# Reading a nanobody's interface with a single-stranded DNA-binding protein

The starting design was a 125-residue nanobody that sat against a single-stranded DNA-binding protein from Pseudomonadota, mainly through its long CDR3 loop. That loop paired backbone to backbone with a target strand and spread its side chains over the neighboring strands and loops. All structures and binding changes described here were computed, not measured.

Target sequence: MLKVSIIDGHHQPQSRNTQKGVRYFQNAYVDLGGAYPQHIELPIKAPSEAHPIGDYNVSISSFQVGRYKNLELNPFELSLDPASKAKAQ

Starting nanobody: QVQLVESGGGLVQAGGSLRLSCAASGSDSPMSNMGWYRQAPGKQRELVAAITINGGTAYADSVKGRFTISRGNAKNTVYLQMNSLSVEDTAVYYCAAIEMLILGLVTEEEYYDYWGQGTQVTVSS

The predicted pose of the binder on its target:
């Protein structure tokens, strides 16, 4: 569905100092159907919660119905499921 | 560090208009989300409007149809056009921003890492 990739050499947890303290993130790449994956900074709550290298799908639980009855994604509360094994044929 | 500087506040008669501006500096990249919050005396700070780098917007119900948020060409400036002002719009207006390169629009103030000093808007009857 919505695929997010954590790529070797770019996967190390990062931090940024802000007015409100330290934010942690990983570089990640999302496939939005264009010619190239789009770079994002994936929020994580701590370096120990960094995702391993691999491909992920954004979990359905990351979506919610907003106050205008629209489907919303909270980028700070994403849940990622590892891409499932390819179905055996 | 990102710094946010608001301008355009002041005194205006009910029914009038103001345009607020906020410029972000101190970052190599555009802010992924920018927004306006306001706080009236004795009240909680509340969202007015937010905008993403790609132009997605959200508005508080109390300002829909009267206020318009937009971004400047460089995408590190945000504007709030406020029309049909009433006394209930009197507040300090704060610019806020998220530097992290996220996907999506964020309306919860706890995720906004950078805040301006605020600009006073006073609407007289």
């Amino acid at each position: 569905m919505l695929k997010v990739s954590i790529i070797d050499g770019h996967h190390q947890p990062q931090s940024r100092n802000t007015q409100k303290g330290v934010r942690y993130f990983q570089n990640a790449y999302v496939d939005l159907g264009g010619a190239y994956p789009q770079h994002i900074e994936l929020p994580i709550k701590a370096p120990s919660e960094a995702h391993p290298i691999g491909d992920y799908n954004v979990s359905i639980s990351s979506f919610q119905v907003g106050r205008y009855k629209n489907l919303e994604l909270n980028p700070f509360e994403l849940s990622l499921d590892p891409a499932s094994k390819a179905k055996a044929q | 560090q990102v710094q946010l500087v608001e301008s355009g506040g002041g005194l205006v008669q009910a029914g009038g208009s103001l345009r607020l501006s906020c410029a972000a500096s101190g970052s190599d990249s555009p802010m992924s989300n920018m927004g306006w919050y306001r706080q009236a005396p004795g009240k909680q700070r509340e969202l007015v409007a937010a905008i993403t780098i790609n132009g997605g917007t959200a508005y508080a119900d109390s300002v829909k149809g009267r206020f318009t948020i937009s971004r400047g060409n460089a995408k590190n400036t945000v504007y709030l056009q406020m029309n049909s002002l009433s006394v209930e719009d009197t507040a300090v207006y704060y610019c806020a921003a998220i530097e992290m390169l996220i996907l999506g629009l964020v309306t919860e103030e706890e995720y906004y890492d950078y805040w301006g000093q605020g600009t006073q808007v006073t609407v007289s009857s």

Numbering runs sequentially along each chain rather than by an antibody scheme. Each trial made substitutions in the best nanobody so far, called the template.

## The strand pairing and its surroundings

Trial 1 made P30→V/L101→N/E108→G. In CDR3, L101 lay against target H39, I40 and E41, while P30 in CDR1 and E108 in CDR3 had no lasting target contact. The combination was predicted to strengthen binding and became the template. N101 kept the backbone hydrogen bonds to target E41 and added a bond to the backbone of target H39, as suits an amide beside a strand. Binder S29 also gained a hydrogen bond to target R16. This trial alone could not assign the credit.

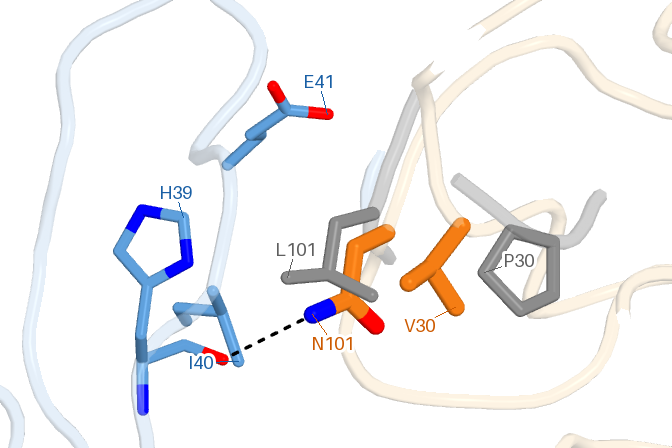
L101→N and P30→V with target H39, I40 and E41, showing old side chains in gray, new ones in orange and target residues in blue. Dashes in these pictures mark polar contacts in a single prediction; the text follows the consensus of the predictions, so the two can differ.

Trial 2 changed CDR2 with N54→Q/N59's predecessor, Y59→N. N54 had only grazed target L32 and Q38, and Y59 had grazed target Y68. The pair came out ahead in the prediction and was carried forward. Q54 rested on target L32, perhaps through its longer reach, while N59 stayed marginal. Neither substitution was tested alone.

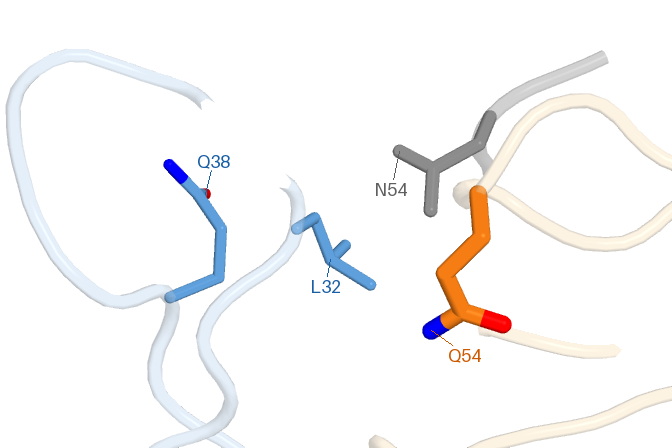
N54→Q with target L32 and Q38.

Trial 3 combined N59→F/Y111→Q. N59 brushed target Y68, while Y111 in CDR3 hydrogen-bonded to target N74, leaned on F76 and bonded through its backbone to R23. Predicted binding was about the same, and the template stayed. F59 remained peripheral and Q111 lost only the bond to target N74, suggesting that this bond was dispensable.

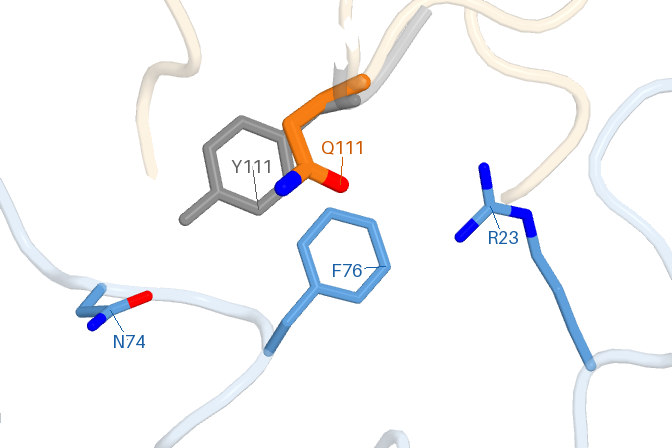
Y111→Q with target R23, N74 and F76.

In trial 4, T107→D replaced a CDR3 threonine lying against target Y68. It was predicted to weaken binding greatly and was dropped. D107 still reached that tyrosine but put a negative charge near target E72, making repulsion the likely cause.

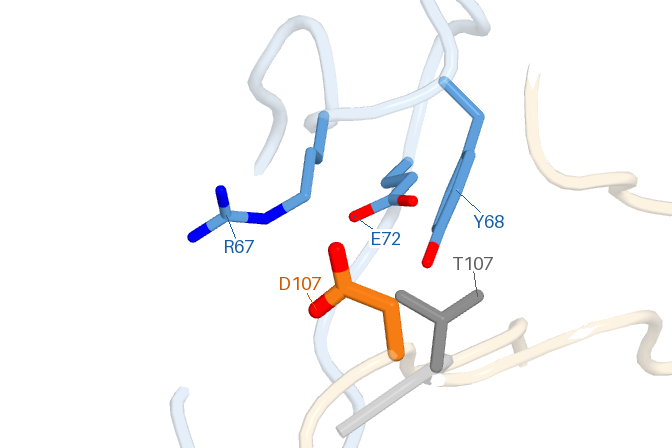
T107→D with target R67, Y68 and E72.

Trial 5 tried S29→Y in CDR1, where the serine hydrogen-bonded to target R16. The prediction was essentially level, so serine remained. The tyrosine lay against the same arginine, apparently an even trade of a hydrogen bond for packing.

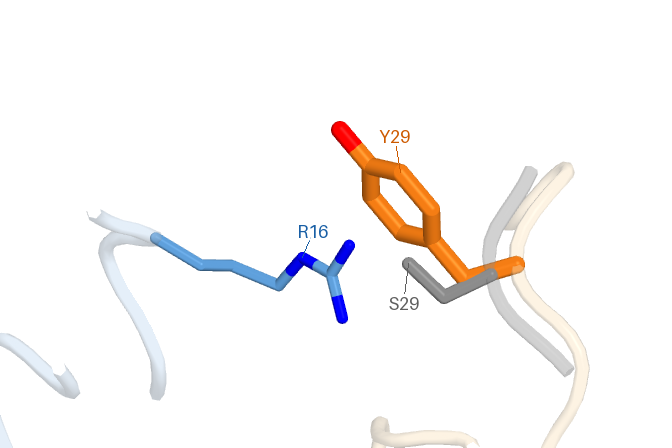
S29→Y with target R16.

## The target loops around P75 and K20

Trial 6 made I102→V at a CDR3 position touching target P43, P75 and F76. This came out ahead in the prediction and became the template. V102 kept both prolines but no longer reached target F76, and binder D113 gained a hydrogen bond and packing with target T18. Removing one carbon may have let the loop settle more comfortably.

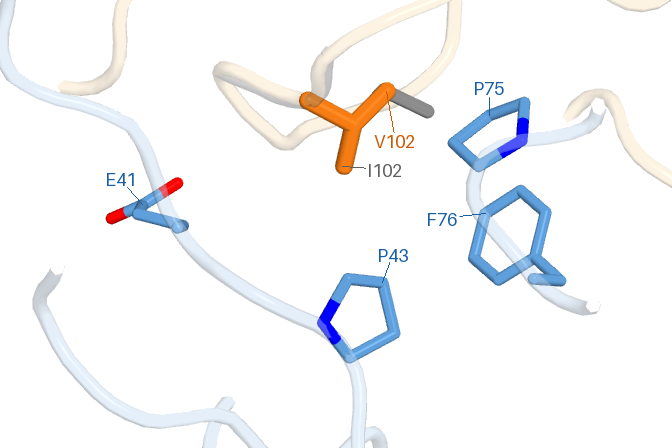
I102→V with target E41, P43, P75 and F76.

Trial 7 paired V106→I/Y112→E, both in CDR3. V106 sat on target N74, P75 and F76, whereas Y112 just skimmed target K20. Predicted binding hardly moved, and the template was retained. I106 lost target F76, E112 stayed at the fringe, and binder S29 switched its hydrogen bond from target R16 to E41. Gains and losses may have balanced.

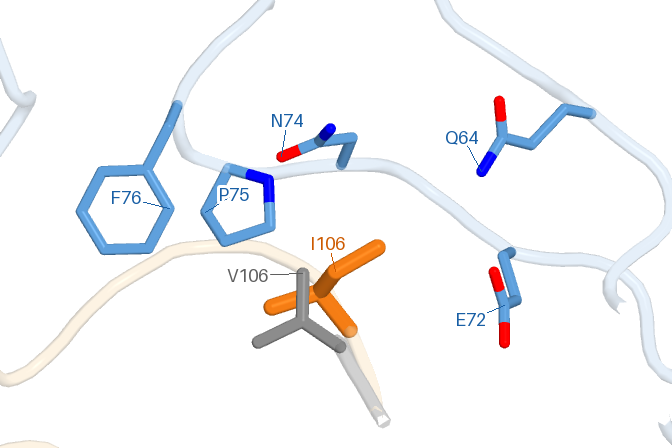
V106→I with target Q64, E72, N74, P75 and F76.

Trial 8 changed the same tyrosine near target K20 with Y112→D. The variant fell far behind in the prediction and was discarded. It could not be placed reliably on the target, so contacts offered no explanation. Charge alone seemed an unlikely cause, since glutamate had been tolerated here alongside V106→I.

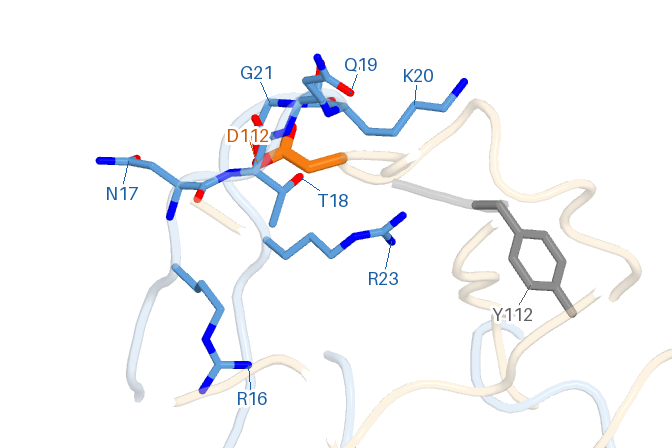
Y112→D laid onto the template's pose, with target residues including T18, K20 and R23.

## CDR3 along the target strands

In trial 9, M100→F replaced a methionine nestled against target R23, F25 and E41. It was predicted to weaken binding and was not kept. F100 held those contacts and also reached target R16 and T18, but binder D113 lost its hold on target T18, and binder Y111 lost its backbone bond to target R23. The rigid ring probably displaced its neighbors.

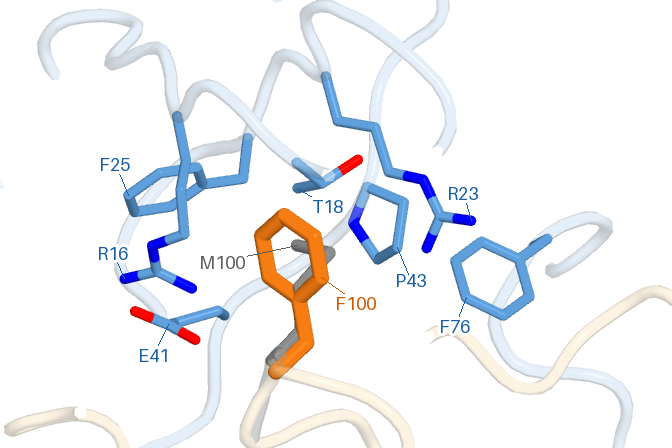
M100→F with target residues including R16, T18, R23, F25 and E41.

Trial 10 tested N101→V, where the asparagine hydrogen-bonded to target H39's backbone and, through its own backbone, to target E41. Predicted binding weakened sharply, so the template stood. Valine kept the bonds to target E41 and touched I40, but lost the bond to H39. Its lack of a polar side chain was the likely problem.

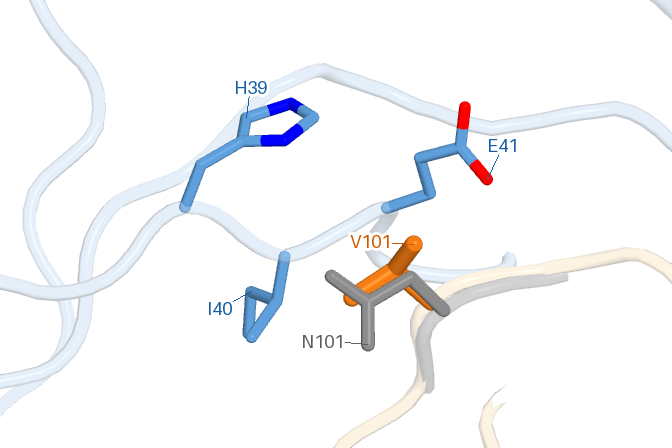
N101→V with target H39, I40 and E41.

Trial 11 made L103→F/V106→I/D113→Q. L103 rested on target I40 and L73, and V106 on target N74, P75 and F76. D113 touched and hydrogen-bonded to target T18 and formed a salt bridge with target R23. The set came out far behind in the prediction and was dropped. No dependable pose emerged. Extra bulk at 103 or the lost charge at 113 could have contributed, but neither was isolated.

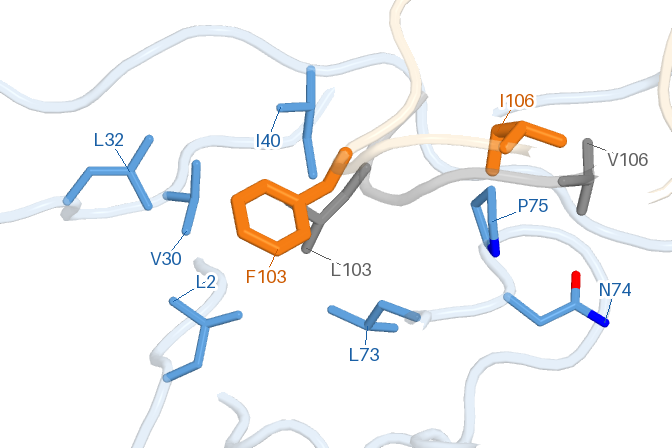
L103→F and V106→I with target residues including I40, L73, N74 and P75.

Trial 12 introduced N101→H/T107→W/E110→W. N101 bonded to target H39 and E41, T107 lay on target Y68, and E110 scarcely met target K20. Together they were predicted to weaken binding greatly, and none was kept. W107 added packing and a hydrogen bond with target E72, and W110 made a backbone bond to target K20, but H101 lost the bond to target H39. That loss, or the bulk of the tryptophans, may have outweighed the new contacts.

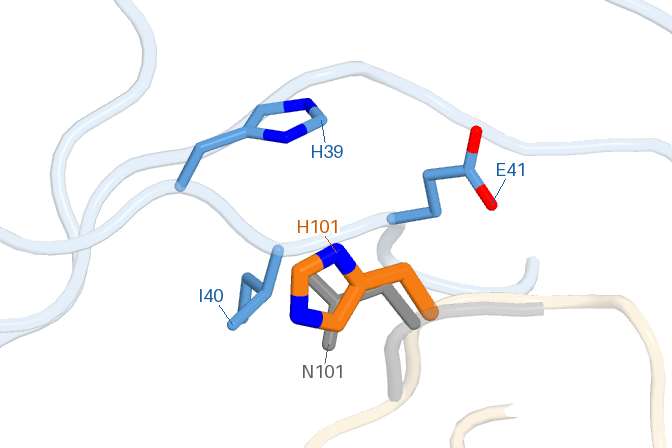
N101→H with target H39, I40 and E41.

Trial 13 joined N59→Y/N101→V, altering the faint CDR2 contact with target Y68 and the residue bonded to target H39 and E41. The pair landed far behind in the prediction and was set aside. Y59 remained marginal, and V101 again lacked the bond to target H39. Given trial 10, valine was probably enough to explain the result.

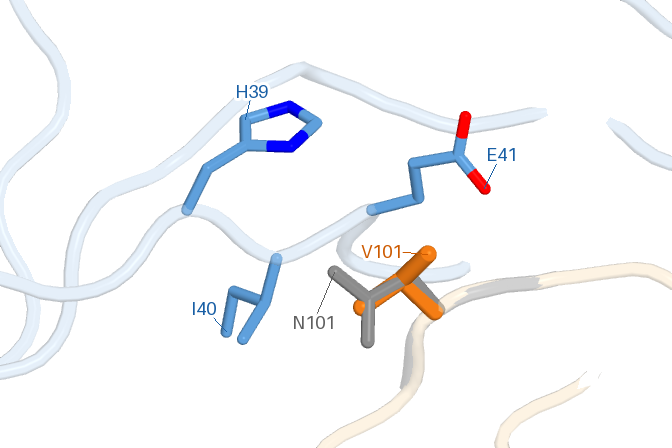
N101→V from this pair, with target H39, I40 and E41.

## Backbone bonds and the R23 salt bridge

Trial 14 made L105→M/D113→Q. L105 paired backbone to backbone with target L73, while D113 engaged target T18 and R23. A large weakening of binding was predicted, leaving the template unchanged. M105 preserved the backbone bond. Q113 still touched target T18 but lost both its hydrogen bond and its salt bridge, making it the likelier culprit, though it was not tested alone.

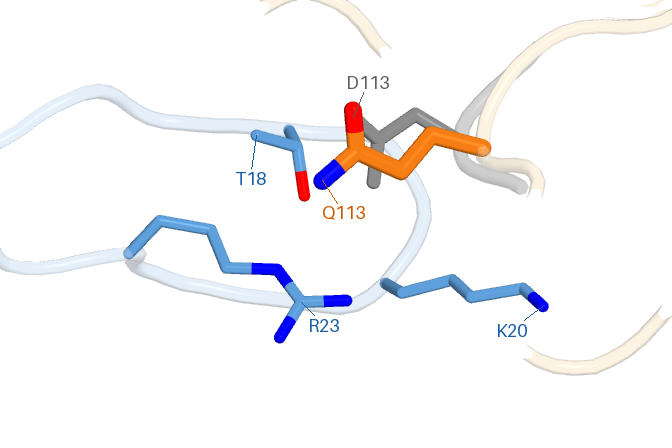
D113→Q with target T18, K20 and R23.

Trial 15, N101→L, restored the starting residue at the position bonded to target H39 and E41. It came out far behind in the prediction, and asparagine stayed. Leucine packed along target H39, I40 and E41 but, like valine and histidine, made no bond to the H39 backbone. Binder S29 and D113 also lost hydrogen bonds. This single reversal supported asparagine as a contributor in trial 1, probably through a well-placed amide.

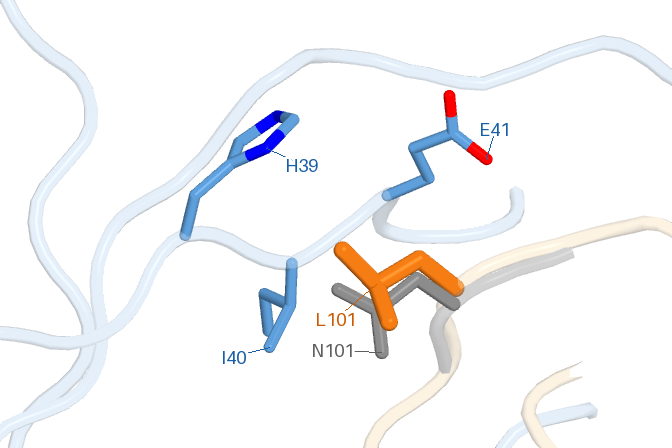
N101→L with target H39, I40 and E41.

Trial 16 combined V102→I/Y112→E, where V102 sat on target P43 and P75 and Y112 grazed target K20. Predicted binding dropped steeply, and the pair was rejected. There was no trustworthy pose to inspect. Undoing trial 6 plausibly contributed, but the glutamate's share was unknown.

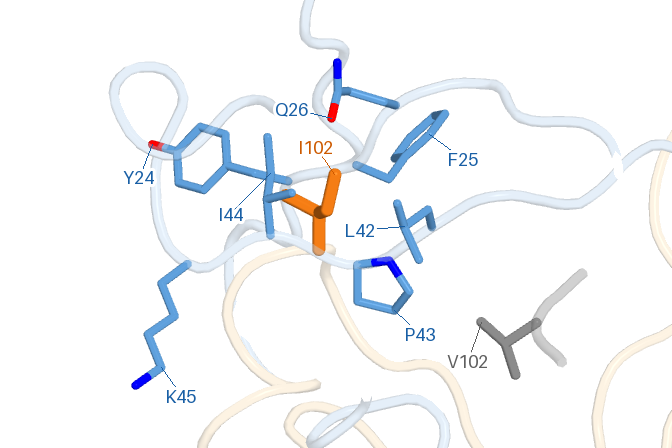
V102→I laid onto the template's pose, with target residues including F25, L42 and P43.

Trial 17 tried G104→R/D113→N. G104 lightly touched target L73 and P75, and D113 held target T18 and R23. This variant was predicted to weaken binding greatly and was not adopted. Its placement was too uncertain to give contacts. Arginine may have crowded the loop, and asparagine lacked the charge for a salt bridge, but the effects could not be separated.

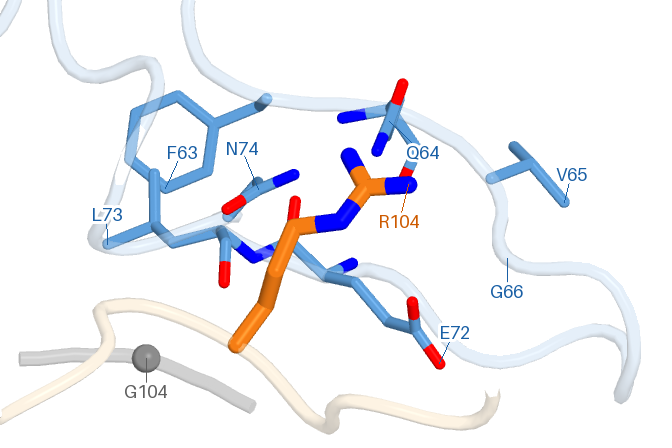
G104→R laid onto the template's pose, with target residues including E72, L73 and N74.

## The whole interface

The best design was the template from trial 6, carrying P30→V/N54→Q/Y59→N/L101→N/I102→V/E108→G. It came out far ahead of the start in the prediction, with a confidently modelled interface.

Final nanobody: QVQLVESGGGLVQAGGSLRLSCAASGSDSVMSNMGWYRQAPGKQRELVAAITIQGGTANADSVKGRFTISRGNAKNTVYLQMNSLSVEDTAVYYCAAIEMNVLGLVTGEEYYDYWGQGTQVTVSS

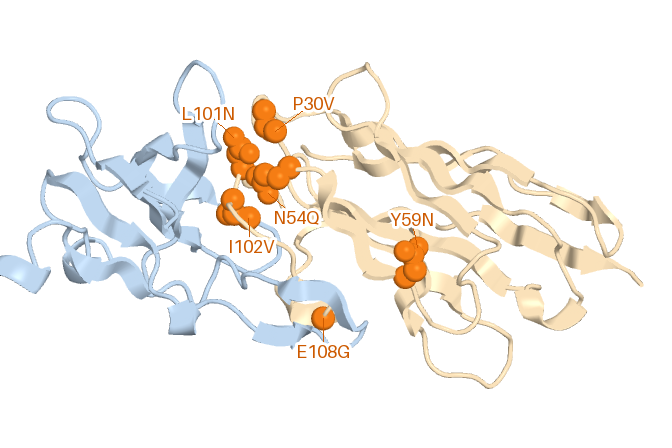
The final complex, with the target in pale blue, the binder in pale orange and side chains that differ from the start as orange spheres.

Against this target, the predictions favored a CDR3 held by backbone pairing, from binder position 101 to target E41 and from 105 to target L73. The clearest side-chain preference was asparagine at 101, bonded to the backbone of target H39. Around it, they favored modest nonpolar residues: methionine over phenylalanine at 100, against target R23 and F25, and valine over isoleucine at 102, against target P43 and P75. Binder L103 and V106 extended that packing. Aspartate at 113 appeared to suit target T18 and R23, although it was only ever replaced alongside other substitutions. Binder positions 29, 59 and 111 seemed more forgiving.

The predictions argued against a hydrophobic residue at binder position 101, a negative charge at 107 beside target E72, aspartate at 112 and, less certainly, a neutral residue at 113. They gave no reason to trade the loop's existing hydrogen bonds for a larger side chain that touched more of the target.